The target was a DUF4160 domain-containing protein from Hyphomicrobiales.

Target sequence: MPTIIVLGNVKIQIFGDDHAPPHFHIITPDGEALVRMADFRVLAGKVRGRDARRALQWASQHREDLIDAWRRYNSR

Starting nanobody, numbered sequentially along the chain: QVQLQESGGGLVQAGGSLRLSCAGSGRSFSTSILAWFRQAPGKEREFVSSISKSGSSTVYRDSVKGRFTIARDNAANAVYLQMNSLKPEDTAVYYCAALDLYDLRLYWGQGTQVTVSS

This is the structural model for those sequences.
């Protein structure tokens, strides 16, 4: 089950399991996007505007922690 | 597994201060992103603040910036929320949360009530 963090009108869904690299899903009232944790690139979908920026700002402030988690999965 | 227990809530006059504490157990507390959320009656649970594993980065919702300070003490397995200049709109149940970076799951405390009277 994904972990959900709500930041106002935007939701971040964090997907992690024992055998898959971490990624997260940004969900706004206007759209959804799948974002790779390693470099925060949008892999699928589209999100725009200040809600997307809020989610990415949160992820950016925790980038080191999130990337370290992703690297741990890839070292397996 | 992470278990969380909040304390420090109560009734305070507007303009006053409270300090919330959250005690955690388990190995993942020191390796978690820690956060505070709150929920007022009839409203959705909303993000208040978060703090990185090392404590070097913090995030605050706009309405609490400059008034609230999140801090962590990894040796004590605790996270704190210092709330100053409290307003009636800060009235809510405050929840401690941990995003465990080993399993990427969000763990929640049971909540502590904060009531700010005019």
């Amino acid at each position: 089950m994904p972990t959900i963090i709500v930041l106002g009108n935007v939701k971040i869904q964090i997907f992690g399991d024992d055998h898959a690299p971490p990624h997260f899903h940004i969900i706004t009232p206007d759209g959804e996007a799948l974002v790779r944790m390693a470099d925060f690139r949008v892999l699928a979908g589209k999100v725009r505007g200040r809600d997307a920026r809020r989610a990415l700002q949160w992820a950016s402030q925790h980038r080191e922690d999130l990337i370290d988690a992703w690297r741990r999965y890839n070292s397996r | 597994q992470v278990q969380l227990q909040e304390s420090g809530g109560g009734l305070v006059q507007a303009g006053g201060s409270l300090r919330l504490s959250c005690a955690g157990s388990g190995r993942s507390f020191s390796t978690s992103i820690l956060a505070w959320f709150r929920q007022a009656p009839g409203k959705e649970r909303e993000f208040v603040s978060s703090i990185s594993k090392s404590g070097s980065s913090t995030v605050y919702r706009d309405s609490v910036k400059g008034r609230f300070t999140i801090a962590r003490d990894n040796a004590a397995n605790a996270v704190y929320l210092q709330m100053n200049s409290l307003k009636p709109e800060d009235t809510a149940v405050y929840y401690c949360a941990a995003l465990d970076l080993y399993d990427l799951r969000l763990y929640w405390g049971q909540g502590t009530q904060v009531t700010v009277s005019s």

All structures and binding effects here were computed, and would need confirming by experiment.

Round 1 made S52I+L101Y in the nanobody. S52, in CDR2, grazed target H62 and D65, while L101, in CDR3, lay against target D65 and hydrogen-bonded through its backbone to target R72. What the pair produced was far weaker predicted binding. No reliable complex emerged; either larger side chain may have crowded the target's helical face.

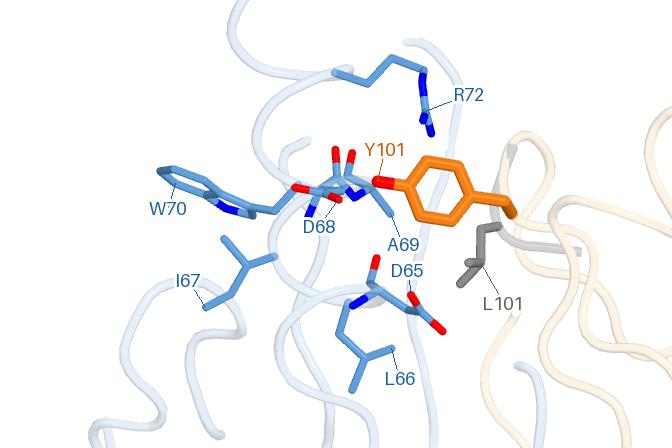
L101Y laid onto the parent's pose near target D65, A69 and R72, with the old side chain gray, the new one orange and target residues blue. Throughout, dashed lines are the polar contacts of just the one model drawn; the text goes by what most predictions agree on, which may be fewer bonds.

Round 2 tried S50H+R105K. S50, in CDR2, hydrogen-bonded to target W58 and H62, and R105, in CDR3, only brushed target T3. With these edits, the target was predicted to find the nanobody a much looser partner, with no dependable pose. Losing serine's hydrogen bonds was the likelier cause, though neither edit was tested alone.

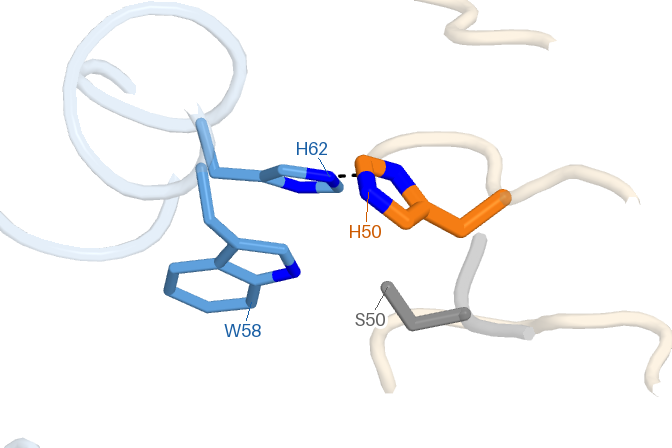
S50H beside target W58 and H62.

Round 3 tested Y102R, at a CDR3 tyrosine resting on target R72. In this variant, the modelled interaction was roughly preserved. The arginine hardly reached target R72, suggesting that the ring's contact had contributed little. The parent stayed.

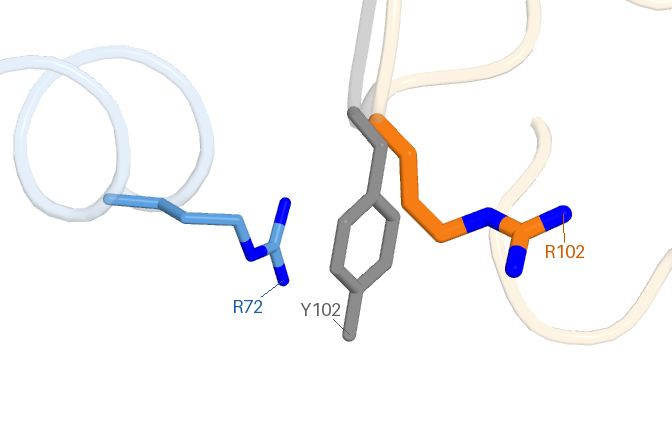
Y102R beside target R72.

Round 4 made S52F, at the serine skimming target H62 and D65. The predicted result was far weaker binding, and the variant could not be placed with confidence. The serine's light contact probably concealed a tight space with no room for a ring.

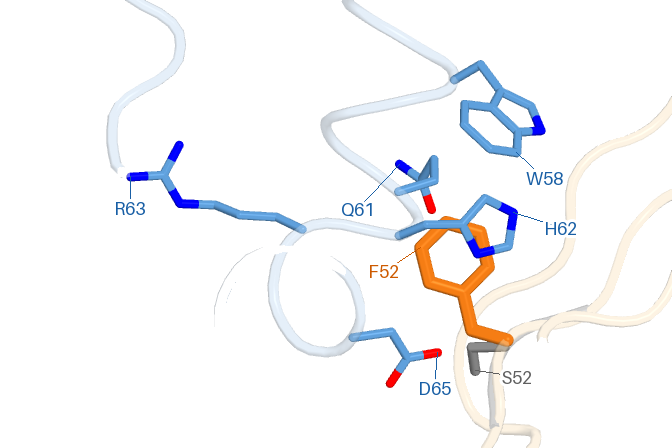
S52F laid onto the parent's pose near target Q61, H62 and D65.

Round 5 combined S50R+L104I. S50 bonded to target W58 and H62; L104, in CDR3, lay against target I14 and G16 and made a backbone hydrogen bond to target T3. The nanobody became a much looser predicted partner, without a settled pose. Arginine may have been too long for serine's site, although isoleucine's branching near the backbone could also have hurt.

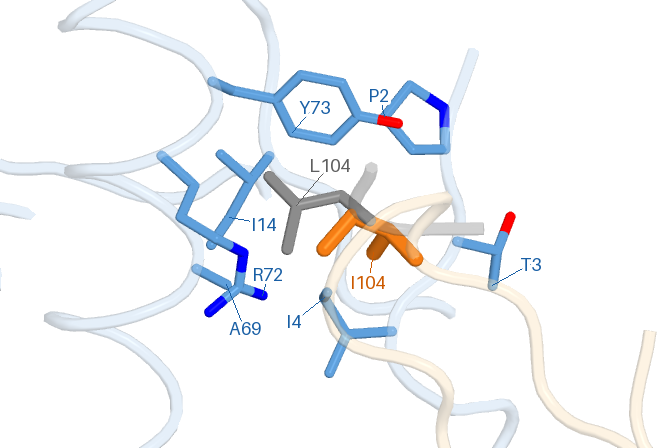
L104I near target T3, I4 and I14.

Round 6 tested D103N, at a CDR3 aspartate that just reached target Y73. The computed interaction was essentially preserved. The asparagine made no lasting target contact, so the negative charge seemed dispensable. The edit was not kept.

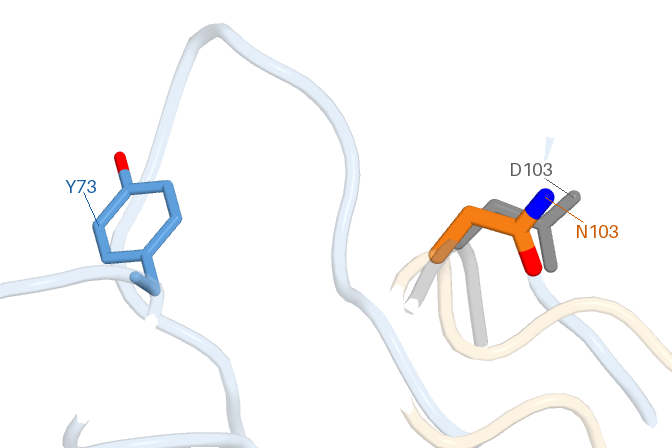
D103N near target Y73.

Round 7 made K53Y. This CDR2 lysine leaned on target D65 and hydrogen-bonded to it through its backbone. What the edit produced was far weaker computed binding, with no trustworthy pose. A flexible, positive side chain probably suited the acidic target D65 and D68 better than a rigid ring did.

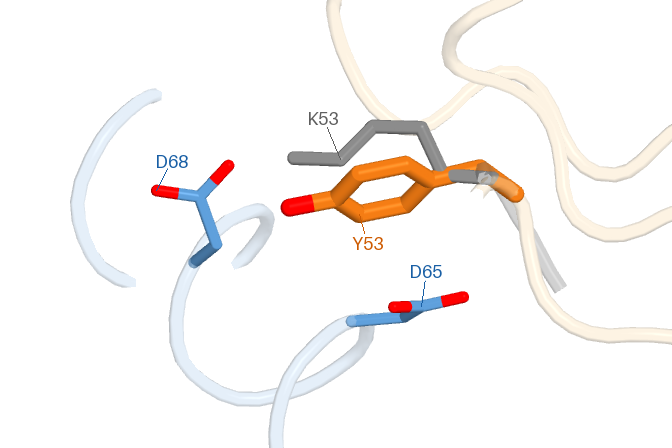
K53Y beside target D65 and D68.

Round 8 tried L99Y, at a CDR3 leucine that touched target I14. With tyrosine there, the target was expected to find the nanobody a looser partner. The ring settled against target I5 and W58, but binder L104 lost its hydrogen bond to target T3 and its contact with I14. The new packing apparently did not repay the disturbance to the loop.

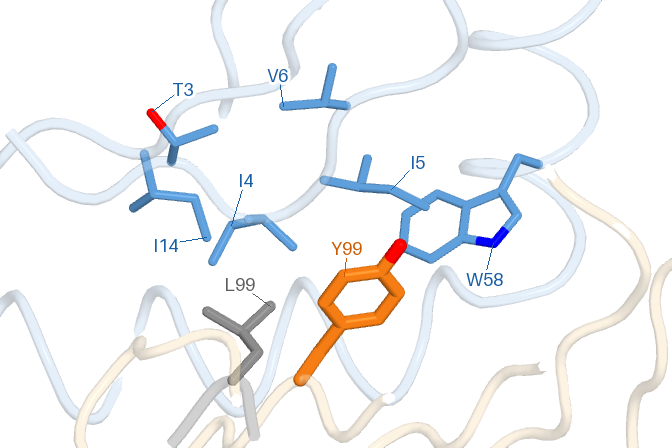
L99Y among target I5, I14 and W58.

Round 9 tested L99K, at the same leucine against target I14. In this variant, the modelled interaction was strengthened, and it became the parent. The pose shifted: K99 hydrogen-bonded to the backbone of target M1 and T3 and lay along I4. Binder K53 gained a salt bridge to target D68, framework F37 met target I5, and binder L104 traded target T3 and I14 for A69, while binder I33 left target H62. Lysine likely fitted because its carbon chain could cover a hydrophobic residue while its amine reached exposed backbone carbonyls.

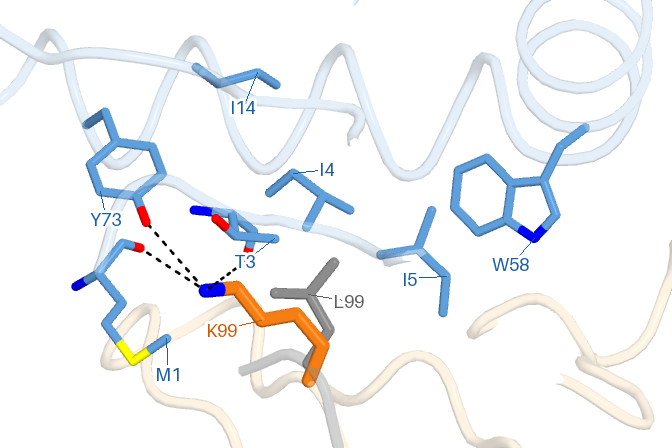
L99K among target M1, T3 and I4.

Round 10 made S52N, where the serine now grazed target Q61, H62 and D65. Predicted binding was far weaker, and no convincing complex formed. Asparagine is polar like serine, so size looked like the problem.

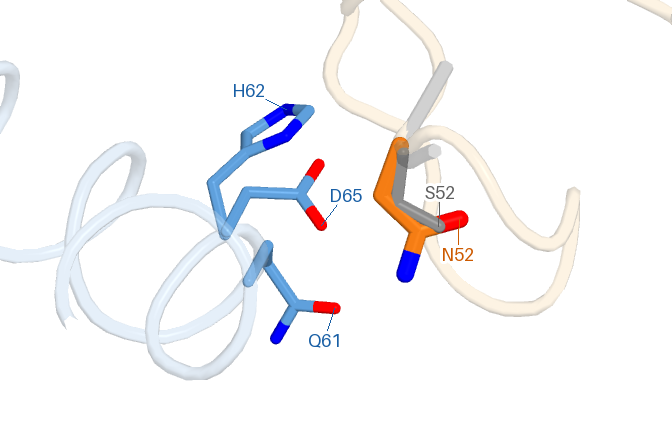
S52N near target Q61, H62 and D65.

Round 11 tried S52N+Y102R. S52 skimmed the same target residues, and Y102 both rested on target R72 and bonded to it through its backbone. The pair made the nanobody a much looser predicted partner, with an unresolved pose. S52N had done as much alone, so the arginine offered no rescue.

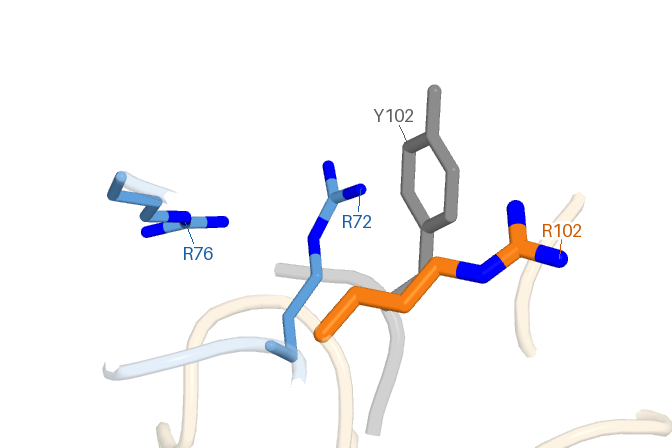
Y102R laid onto the parent's pose near target R72 and R76.

Round 12 combined I51T+K99H. I51, in CDR2, brushed target H62, while K99 held the backbone of target M1 and T3 and lay along I4. The computed interaction was greatly weakened, leaving no reliable pose. Histidine probably lacked lysine's reach and steady charge, but threonine may also have unsettled CDR2.

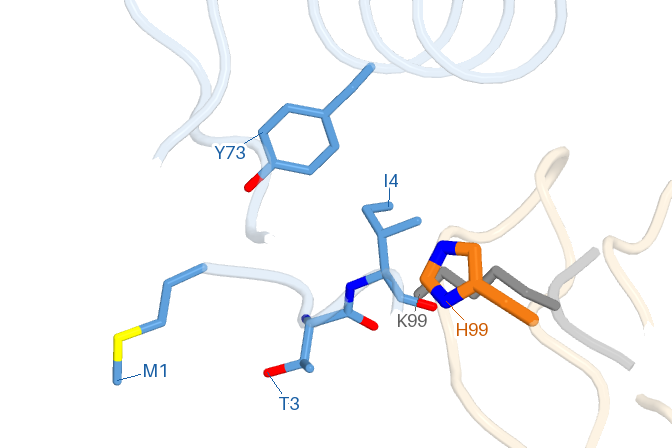
K99H near target M1, T3 and I4.

Round 13 tried S50H+L101H, replacing the serine bonded to target W58 and H62 and the leucine against target D65. What they produced was far weaker modelled binding, with no credible placement. Position 50 was again the suspect, though the loss of leucine's packing could not be separated from it.

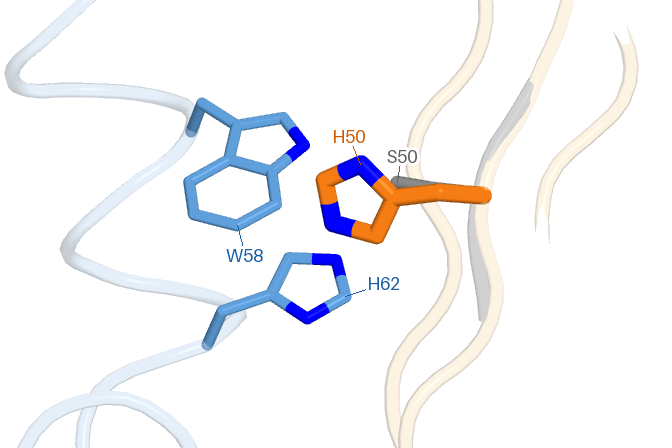
S50H laid onto the parent's pose beside target W58 and H62.

Round 14 made S52A+T58I in CDR2. S52 lightly touched target Q61, H62 and D65, and T58 grazed target Q61. The target was predicted to find this variant a looser partner. Both new residues kept the same faint contacts, which left the drop unexplained. The pose did survive, consistent with position 52 having room only for small residues.

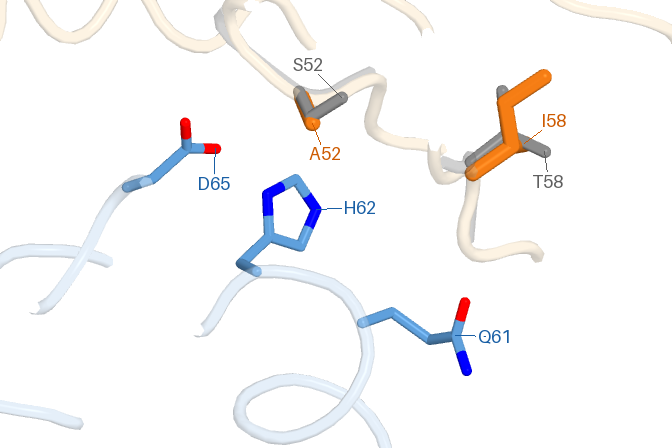
S52A+T58I near target Q61, H62 and D65.

Round 15 tested L104M, at the leucine now lying against target A69, R72 and Y73. The predicted interaction was about the same. Methionine kept target A69 and Y73 but let go of R72, suggesting that leucine's exact shape mattered little. The parent was retained.

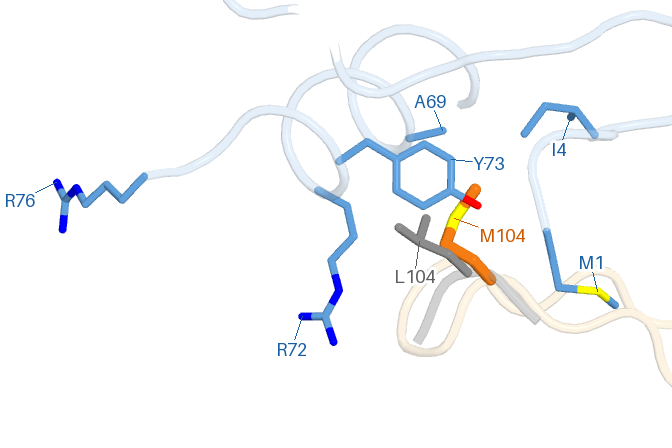
L104M among target A69, R72 and Y73.

Round 16 combined S57G+L104Q. S57, in CDR2, touched target Q61 and hydrogen-bonded to its backbone, and L104 sat against target A69, R72 and Y73. What the pair produced was tighter predicted binding, and it became the parent. G57 only grazed target Q61 and Q104 kept just target Y73, but binder S54 and S56 gained hydrogen bonds to target E64. Framework F47 lost target W58, and binder Y102 lost its backbone bond to target R72. Glycine may have freed CDR2 to turn its hydroxyls toward the glutamate, but neither edit could be credited alone.

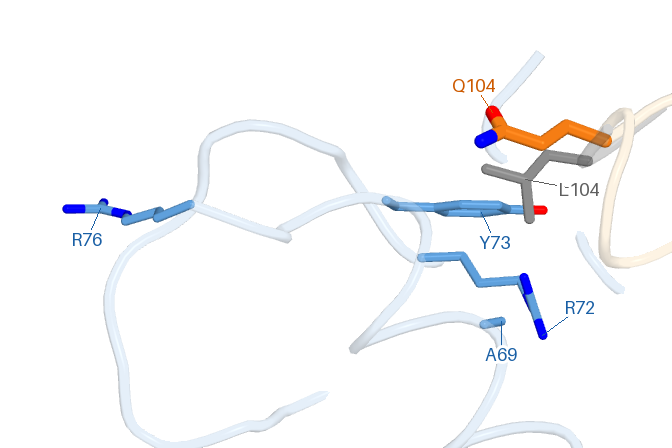
L104Q near target A69, R72 and Y73.

Round 17 tried I33L+S50P. I33, in CDR1, was nestled against target W58 and D65, and S50 bonded to target W58 and H62. This nanobody was a much looser partner in the prediction, with no stable pose. Proline has no hydroxyl and could have distorted the strand, though the reshaped position 33 may have contributed.

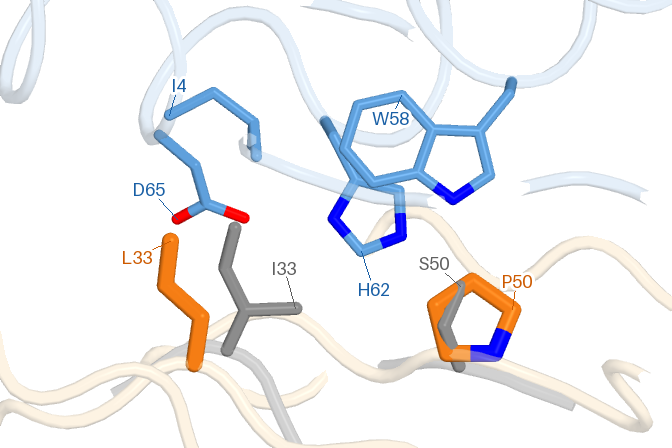
I33L+S50P laid onto the parent's pose near target W58, H62 and D65.

Round 18 made S54R+G57T in CDR2. S54 bonded to target E64 through both backbone and side chain, and G57 skimmed target Q61. The computed interaction was greatly weakened, and the pose became uncertain. Despite its complementary charge, arginine may have been too long to replace serine's close bond, or threonine may have stiffened the loop.

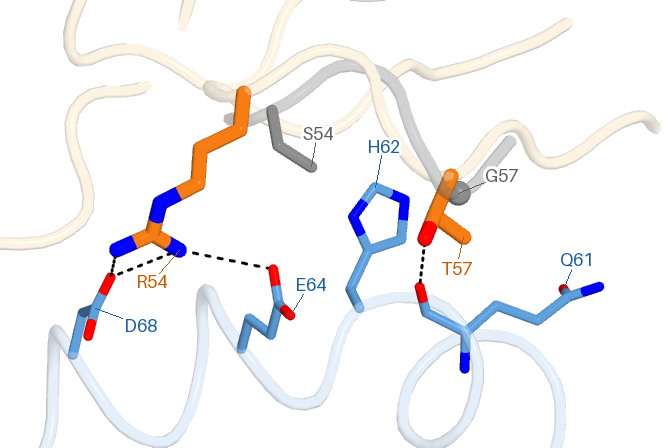
S54R+G57T near target Q61 and E64.

The best design came from round 16 and carried S57G+L99K+L104Q. It was predicted to bind far better than the start, with moderate confidence in its interface.

Final sequence: QVQLQESGGGLVQAGGSLRLSCAGSGRSFSTSILAWFRQAPGKEREFVSSISKSGSGTVYRDSVKGRFTIARDNAANAVYLQMNSLKPEDTAVYYCAAKDLYDQRLYWGQGTQVTVSS

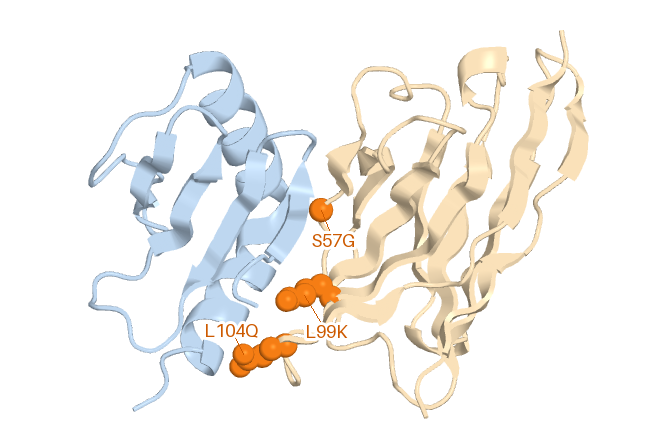
The final complex, with the target pale blue, the binder pale orange and side chains that differ from the start as orange spheres.

Overall, the predictions favored small polar CDR2 residues against the target's helical face: S50 for target W58 and H62, and S52, S54 and S56 around target E64, with glycine at binder position 57. They favored lysine at binder position 53, for target D65 and D68, and at 99, for the target's T3 backbone and I4. Hydrophobic contact came from binder I33 and V59 on target W58, framework F47 on target L7, and binder L101 against target D65 and D68. Binder positions 102 to 104, near target R72 and Y73, were more forgiving.

The clearest things to avoid were larger residues at binder position 52 and tyrosine at 53 or 99. Every replacement of binder S50 also fared badly in the predictions, though always alongside another edit.